# Designing a Minibinder Against a BFN Domain-Containing Protein

The target is a BFN domain-containing protein from Oscillatoriales, an order of cyanobacteria. The binder is a minibinder of 64 residues.

Target sequence: MNINDIKIAFISCFDFEDGNVIRGSILVTDYETKPLEFRVTEPIRPTNFQETLYGELLKEHIFVELIAAPLLTATETKSQLILVQEPLLLEINTRQEIPTILVIREDEPQYGLKTSTVQLNSINSNYPPLILTTSDNFSTELESIAKQLESIYYRRNILEPFDRSQLACQQVHEQNDKGVE

Starting binder sequence: MKKNRSWSEVRGKRYRDKDGDIYTVKTAISNIFKPPFYDAKIFNEKTGKYYLIDNDKLDEMEEV

Computed backbone of the complex, before any changes:
Amino acid sequence: MNINDIKIAFISCFDFEDGNVIRGSILVTDYETKPLEFRVTEPIRPTNFQETLYGELLKEHIFVELIAAPLLTATETKSQLILVQEPLLLEINTRQEIPTILVIREDEPQYGLKTSTVQLNSINSNYPPLILTTSDNFSTELESIAKQLESIYYRRNILEPFDRSQLACQQVHEQNDKGVE
Amino acid sequence: MKKNRSWSEVRGKRYRDKDGDIYTVKTAISNIFKPPFYDAKIFNEKTGKYYLIDNDKLDEMEEV
Repeated sequence: MNINDIKIAFISCFDFEDGNVIRGSILVTDYETKPLEFRVTEPIRPTNFQETLYGELLKEHIFVELIAAPLLTATETKSQLILVQEPLLLEINTRQEIPTILVIREDEPQYGLKTSTVQLNSINSNYPPLILTTSDNFSTELESIAKQLESIYYRRNILEPFDRSQLACQQVHEQNDKGVE
Repeated sequence: MKKNRSWSEVRGKRYRDKDGDIYTVKTAISNIFKPPFYDAKIFNEKTGKYYLIDNDKLDEMEEV
């Protein structure tokens, strides 16, 4: 695949209303992080029964079953790579063929990581060092994926699309609240 | 071409398809670059199954 043809999906989950509401988003970009498609779920409000019955499994159920899977099904633009910042989203690697890679800053806590990692640096030094990891079923591809991302990270901050998604999703949430009134 | 129903018009409502099956509209995924398009998650009350369909297909159904 020519790197200039790669499309990257960024999947995120966000809390609203003091943690009582969750929305998910998918932003698909080209190799220069130009936005191609952006989808947002309607609000998800877990019930007390769901909290009780799922217990510690509730977040994974919401993030994967209720957010990521439907977002990937609904999205029209095909991507070759999925980037996430939430470790629970790595579970989507068991449900479809596009590699999902967890991206975190090297200076952030890495609690709960149980898979091998690859460091991603930017030669430009304007961007922070990153740690990449994935689920076991894509671990042999991780170094090749890191090389592809390195060529992008040289010119574009691959964390910035996550920030864009957060702001855009917050704008969607605020507009819906005012439209309802 | 008929004007598409907005998400606010359909949320929580029930629709019947050509075969007589009744669906309840549960939730949606908005297409932010192409408003007002969305994909709706609908529930078939007879079979208990969920489907994800675009709003063009939902617009072919009649409100119950």

Every structure and every outcome in these notes is computed; none is measured in the laboratory.

## The site

The target offers two kinds of surface. One is a strand running from Leu36 to Thr41, flanked by Pro35 and Glu42 in loops. The other is helical and mostly nonpolar: Leu66, Pro70, Leu71, Thr73, Ala74 and Val172. Glu76 sits in a loop nearby.

In the starting model, the binder's second strand lies along the target strand. Binder Ala28, Ser30 and Ile32 form backbone hydrogen bonds with target Glu42, Val40 and Phe38. Between them, Ile29 reaches the helical surface and Asn31 rests against Arg39. In the loop that follows, Phe33 covers Pro35 through Phe38, and Lys34 forms a salt bridge with Glu76. Elsewhere, Trp7 meets Glu42, Asp39 pairs with Arg39, and Leu52 lies on Thr73 and Ala74.

Each step below tests one or two mutations on the parent sequence, meaning the best design so far. As you read, try to guess each outcome from the mutation alone.

## Step 1: N31Q

N31Q is predicted to impair binding, and by a large margin, so the parent sequence stays as it is. Asn31 is on the binder's second strand, where it contacts target Arg39. Glutamine keeps the amide group but is one carbon longer. The variant's model is too uncertain to show where Gln31 goes. The added length may be hard to fit here, though that is only an inference.

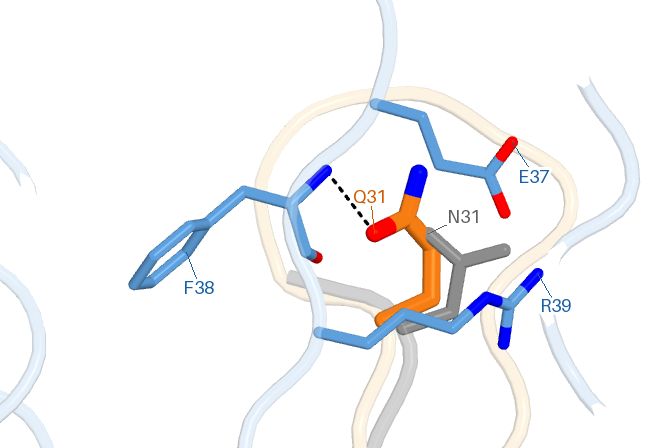
Close-up of N31Q, with the old side chain in gray, the new one in orange and target residues Glu37, Phe38 and Arg39 in blue. Dashes in these pictures mark polar contacts in a single prediction; the text follows the consensus of the predictions, so the two can differ.

## Step 2: F33Y

Predicted binding verdict, F33Y in the binder: much worsened. The parent sequence is kept. Phe33, in the loop after the second strand, lies against target Pro35, Leu36, Glu37 and Phe38. Tyrosine is also aromatic but adds a polar hydroxyl. No trustworthy placement emerges for the variant, so its contacts cannot be compared. A likely reason is that the hydroxyl is unwelcome in a largely nonpolar contact.

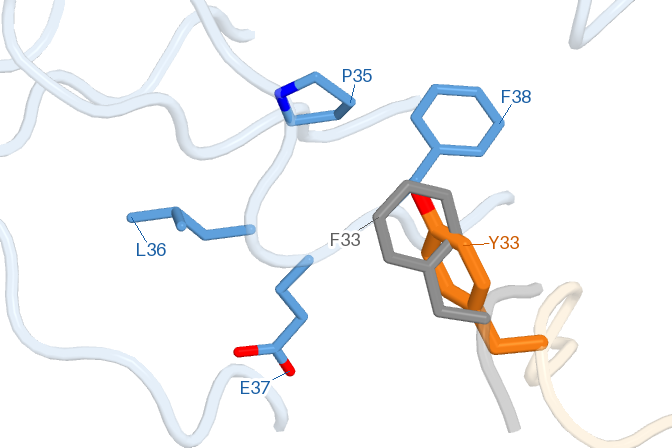
Close-up of F33Y with target residues Pro35, Leu36, Glu37 and Phe38.

## Step 3: P36G and D39S

The variant carrying P36G and D39S is predicted to bind the target better, and it becomes the parent sequence. Residue 36 is in a loop and has no steady contact with the target, either as proline or as glycine. Residue 39 is on the third strand. There, Asp39 has a salt bridge with target Arg39 and touches Ala74; Ser39 keeps only a hydrogen bond to Arg39.

Other contacts shift too. The backbones of binder Ile29 and Ser30 now hydrogen-bond to Arg39, while binder Asp54 comes close to target Glu76, which has the same negative charge. Because the two mutations arrive together, the gain cannot be assigned to either one.

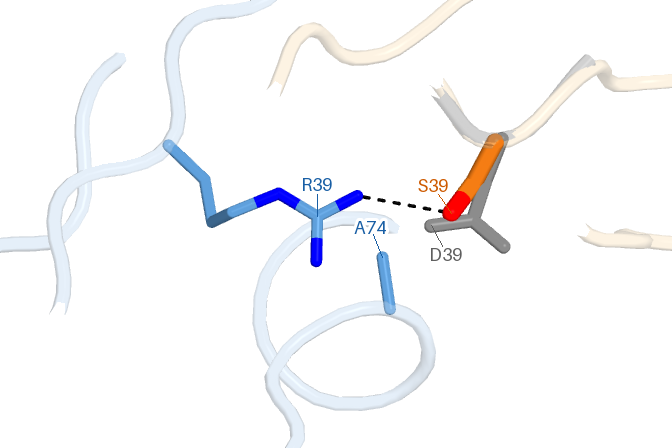
Close-up of D39S with target residues Arg39 and Ala74.

## Step 4: A28V

A28V is predicted to impair binding severely, and the parent sequence does not change. Ala28 is on the second strand, joined to target Glu42 by a backbone hydrogen bond. Valine carries a bulkier, branched side chain. The model cannot settle on a position for this variant, so the fate of that bond is unknown. The added bulk is a plausible cause.

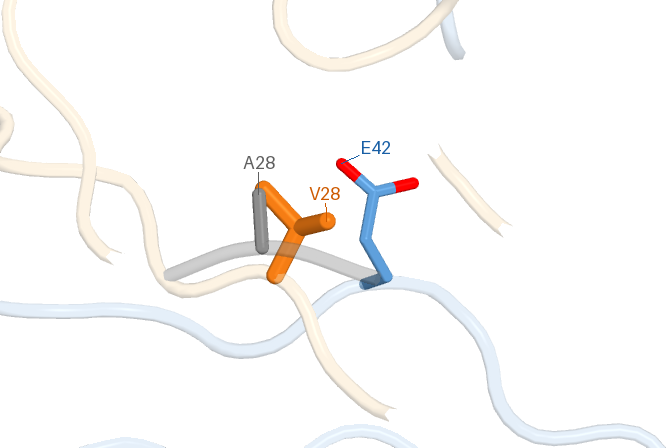
Close-up of A28V with target residue Glu42.

## Step 5: S8D and K41R

Predicted binding verdict, S8D and K41R together in the binder: steady. The pair is not carried forward. Residue 8, in a loop, has no steady target contact as serine or as aspartate. On the third strand, Lys41 makes only a slight contact with target Leu66. Arg41 does much the same and grazes Glu65 as well. Arginine keeps lysine's positive charge, so little changes at the interface, in line with the flat result.

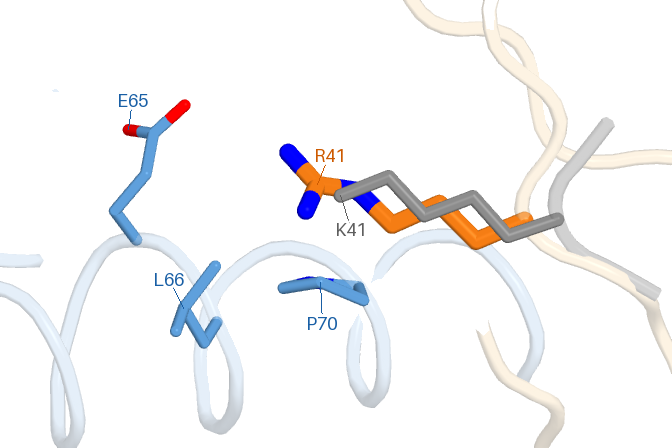
Close-up of K41R with target residues Glu65, Leu66 and Pro70.

## Step 6: L52V

The L52V variant is predicted to bind the target far worse, so the parent sequence remains. Leu52, on the fourth strand, sits against target Pro70, Thr73 and Ala74. Val52 still reaches all three, but away from the mutation, binder Ile32 loses its contact with target Val172. Valine is shorter than leucine and may fill this nonpolar contact less well. The listed neighbors alone do not account for so large a drop.

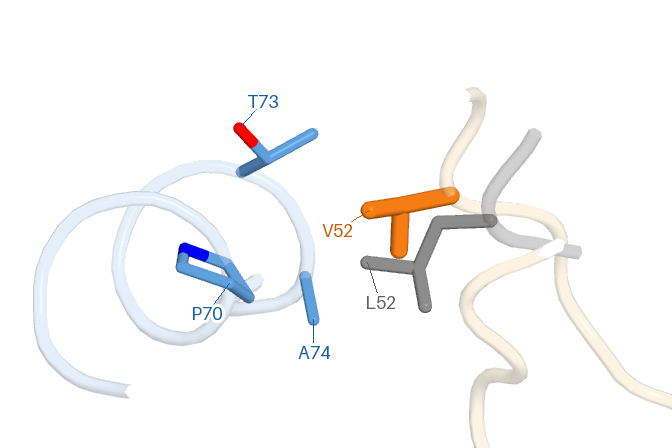
Close-up of L52V with target residues Pro70, Thr73 and Ala74.

## Step 7: F33Y in the current parent

F33Y is predicted to impair binding by a wide margin in this background too, and the parent sequence stands. This time the contacts can be read. Phe33 covers target Pro35, Leu36, Glu37 and Phe38, whereas Tyr33 only grazes Phe38.

The changes spread. Trp7 loses its hydrogen bond to Glu42, and the backbone bonds from Ile29 to Arg39 and from Ile32 to Phe38 disappear. New contacts from Thr27 to Leu66 and from Lys41 to Glu65 do not make up for this in the prediction. The result fits the earlier inference that a polar hydroxyl suits this spot poorly.

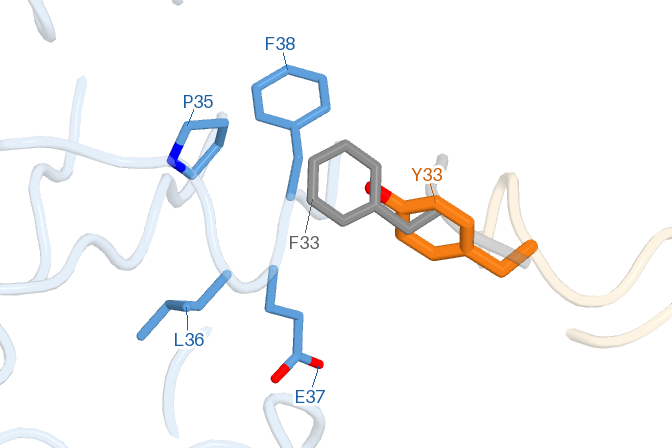
Close-up of F33Y in the current parent, with target residues Pro35, Leu36, Glu37 and Phe38.

## Step 8: A28L

Predicted binding verdict, A28L in the binder: much worsened. The parent sequence is unchanged. The position is again Ala28, whose backbone bonds with target Glu42. Leucine is larger than both alanine and valine, and its model is not dependable enough to interpret. With both larger nonpolar side chains predicted to do badly, limited room at this position is a reasonable inference.

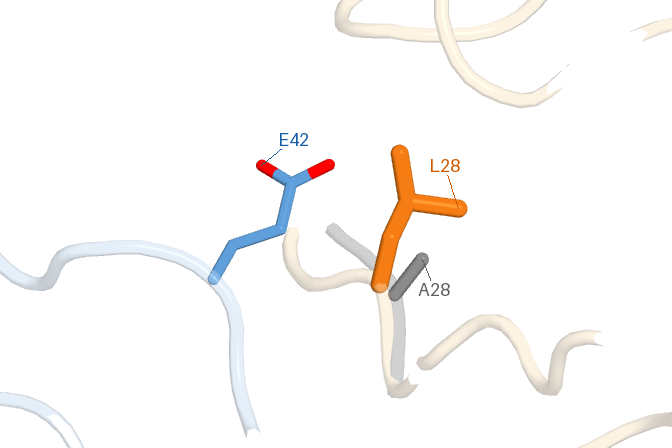
Close-up of A28L with target residue Glu42.

## Step 9: F33I

The F33I variant is predicted to bind the target worse, and the parent sequence is retained. Ile33 keeps contact with target Pro35, Glu37 and Phe38 but loses Leu36, which Phe33 also covers. Isoleucine is nonpolar, as the surface seems to favor, but it is smaller than phenylalanine and probably covers less of it. The predicted loss is smaller than the one for tyrosine.

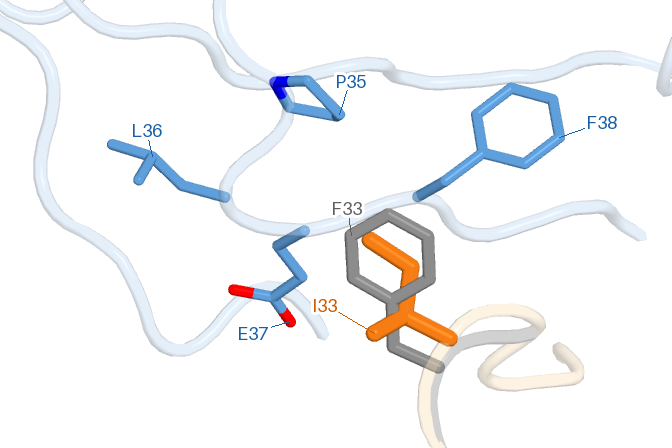
Close-up of F33I with target residues Pro35, Leu36, Glu37 and Phe38.

## Step 10: N31D

N31D is predicted to impair binding, again by a large margin, and is not carried forward. Asn31 touches target Arg39, so a negatively charged aspartate might seem a natural partner for that positive charge. The prediction disagrees, and the variant's placement is too unsure to show why. Aspartate is close to asparagine in size, so length cannot be the whole story at this position. The contacts leave the result unexplained.

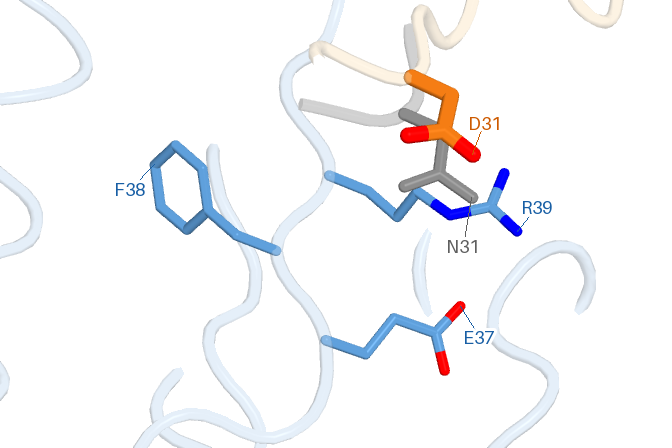
Close-up of N31D with target residues Glu37, Phe38 and Arg39.

## Step 11: I29Q

Predicted binding verdict, I29Q in the binder: much worsened. The parent sequence holds. Ile29, on the second strand, reaches target Arg39, Thr41, Pro70, Leu71 and Ala74, and its backbone bonds to Arg39.

Gln29 keeps the contacts with Thr41, Pro70, Leu71 and Ala74, and its side chain gains a hydrogen bond to the backbone of Pro70. It loses both contacts with Arg39, and the bonds from Ser30 and Ser39 to Arg39 vanish as well. A polar side chain is probably a poor match for this mostly nonpolar surface, and one new hydrogen bond does not compensate in the prediction.

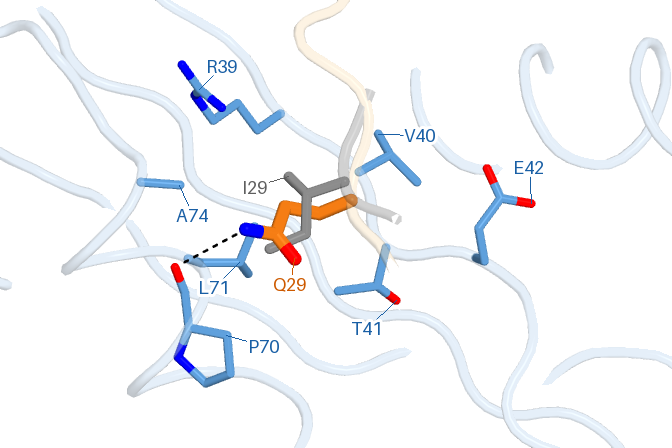
Close-up of I29Q with target residues Arg39, Val40, Thr41, Glu42, Pro70, Leu71 and Ala74.

## Step 12: S30P

The S30P variant is predicted to bind the target far worse, so the parent sequence is kept. Ser30 is in the middle of the second strand. Its backbone bonds with target Val40 and to Arg39, and its side chain bonds to the backbone of Val40. Proline has no backbone N–H and no hydroxyl, so it is likely a poor replacement where hydrogen bonds matter. The variant's own contacts cannot be read with confidence.

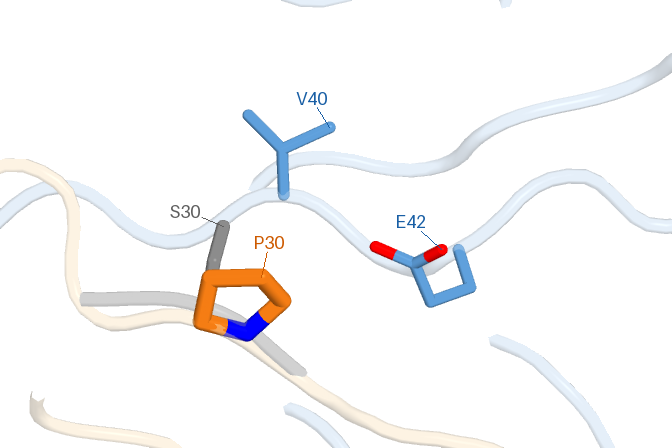
Close-up of S30P with target residues Val40 and Glu42.

## Step 13: S8Q

S8Q is predicted to make no real difference to binding, and the parent sequence stays. Ser8 lies in a loop without a steady target contact, and Gln8 finds none either. A longer polar side chain that meets nothing would be expected to change little.

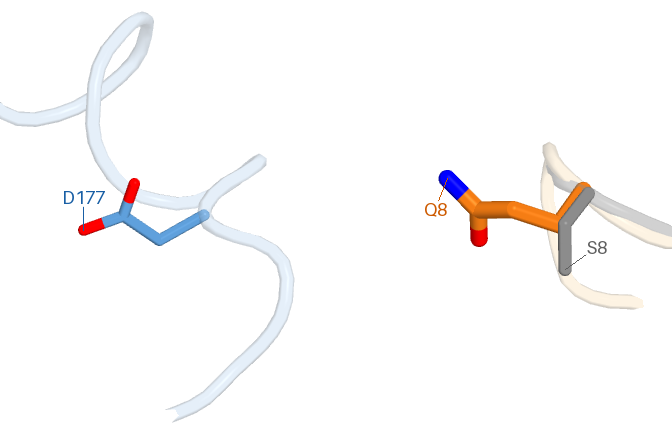
Close-up of S8Q with target residue Asp177.

## Step 14: S30A

Predicted binding verdict, S30A in the binder: much worsened. The mutation is dropped. Ala30 keeps the paired backbone bond with target Val40, but without a hydroxyl it loses the side-chain bond to Val40's backbone. The backbone bonds from residues 29 and 30 to Arg39 also go, as do Trp7's hydrogen bond to Glu42 and Leu52's contact with Pro70. Trp7 gains Thr41, and Arg11 gains Glu42. The missing hydroxyl probably contributes to the loss.

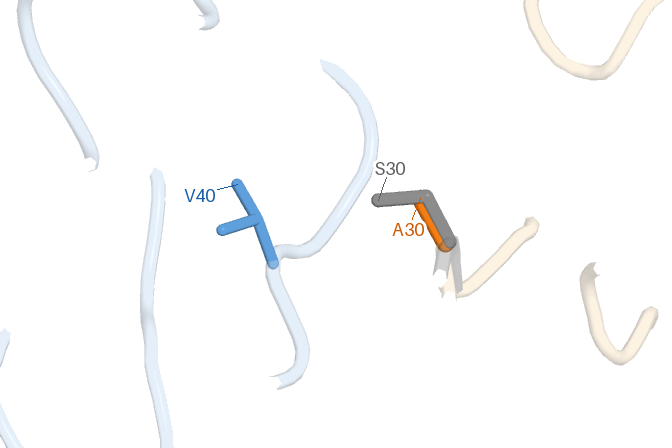
Close-up of S30A with target residue Val40.

## Step 15: F33M

The F33M variant is predicted to bind the target better, and it becomes the parent sequence. Met33 touches the same four target residues as Phe33: Pro35, Leu36, Glu37 and Phe38. The backbone bonds from Ile29 and Ser30 to Arg39 are lost, yet the prediction still improves. Methionine is nonpolar, long and flexible, which may suit this surface better than a rigid ring.

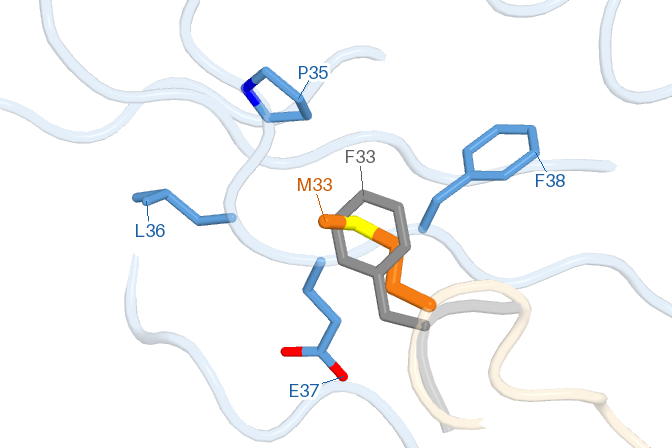
Close-up of F33M with target residues Pro35, Leu36, Glu37 and Phe38.

## Step 16: D54A

D54A is predicted to improve binding, and the parent sequence now includes it. Asp54, on the fourth strand, sits near target Glu76, and both are negatively charged. Ala54 has no steady target contact. Ser39 also loses its hydrogen bond to Arg39, but the prediction improves regardless. Relief of the charge repulsion is the likely reason.

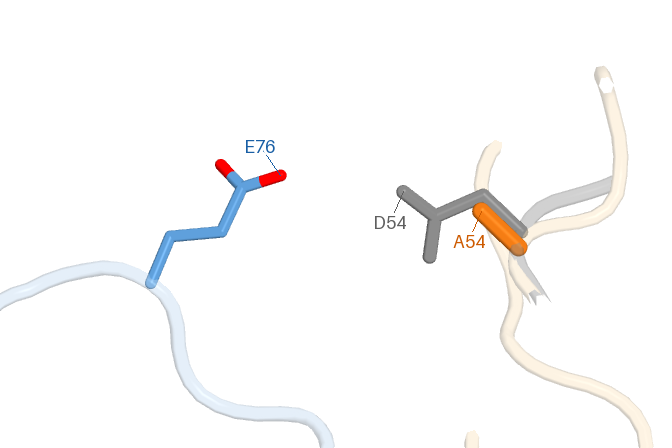
Close-up of D54A with target residue Glu76.

## Step 17: T27M

Predicted binding verdict, T27M in the binder: much worsened. The parent sequence is left alone. Thr27, on the second strand, makes only a slight contact with target Glu42. Met27 makes a fuller one, with Thr41, so the interface seems to gain rather than lose. The contacts do not explain this result.

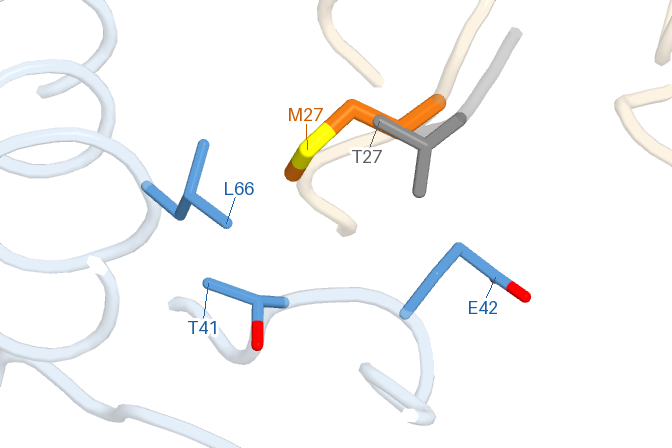
Close-up of T27M with target residues Thr41, Glu42 and Leu66.

## Step 18: S30D

The S30D variant is predicted to bind the target worse, and is not carried forward. In the current parent, Ser30 has its paired backbone bond with target Val40, and Asp30 keeps it. The new side chain, however, brings a negative charge close to Glu42, and repulsion between the two is the likely cost.

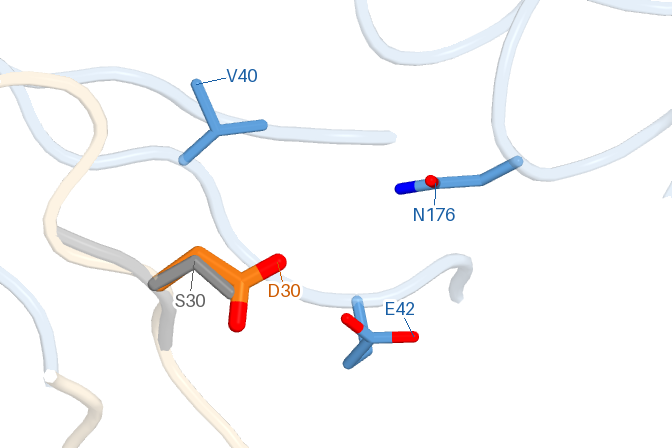
Close-up of S30D with target residues Val40, Glu42 and Asn176.

## The final sequence

The best design is the parent sequence as it now stands, carrying P36G, D39S, F33M and D54A. It is predicted to bind far better than the starting design, and its modelled interface is confident.

Final binder sequence: MKKNRSWSEVRGKRYRDKDGDIYTVKTAISNIMKPGFYSAKIFNEKTGKYYLIANDKLDEMEEV

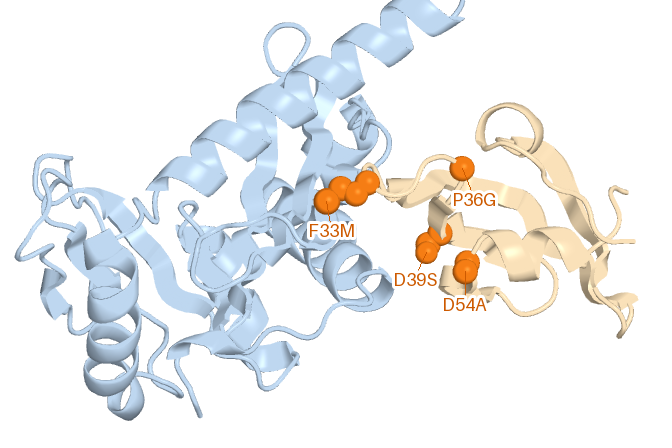
The whole final complex, with the target in pale blue, the binder in pale orange and the side chains that differ from the start as orange spheres.

## What this target wants from a binder

The predictions favor a binder whose second strand pairs with the target strand and keeps its side chains close to the original ones. At 28, they favor small alanine over valine or leucine. At 29, they favor nonpolar isoleucine over glutamine, facing Pro70, Leu71 and Ala74. At 30, serine does better than proline, alanine or aspartate, which points to something small, neutral and able to hydrogen-bond. At 31, asparagine beats both glutamine and aspartate, for reasons that remain unclear. Threonine at 27 is also best left alone, despite its slight contact.

Position 33 wants a nonpolar side chain with reach. Methionine is predicted to be best, ahead of phenylalanine; isoleucine falls behind, and tyrosine does badly in both backgrounds. At 52, leucine is favored over the shorter valine against Pro70, Thr73 and Ala74.

Charge deserves care. The predictions favor removing a negative side chain near Glu76, as at 54, and avoiding one near Glu42, as at 30. An opposite charge is no guarantee either: aspartate at 31 fares badly beside Arg39. The salt bridges that Lys34 and Asp39 make in the starting model are both absent from the final one, so neither appears essential.

Some lessons stay open. P36G and D39S are tested only together, so their separate effects are unknown. Position 8 seems tolerant: S8Q alone changes little, and S8D changes little alongside K41R. Such positions offer freedom, but little predicted gain in binding.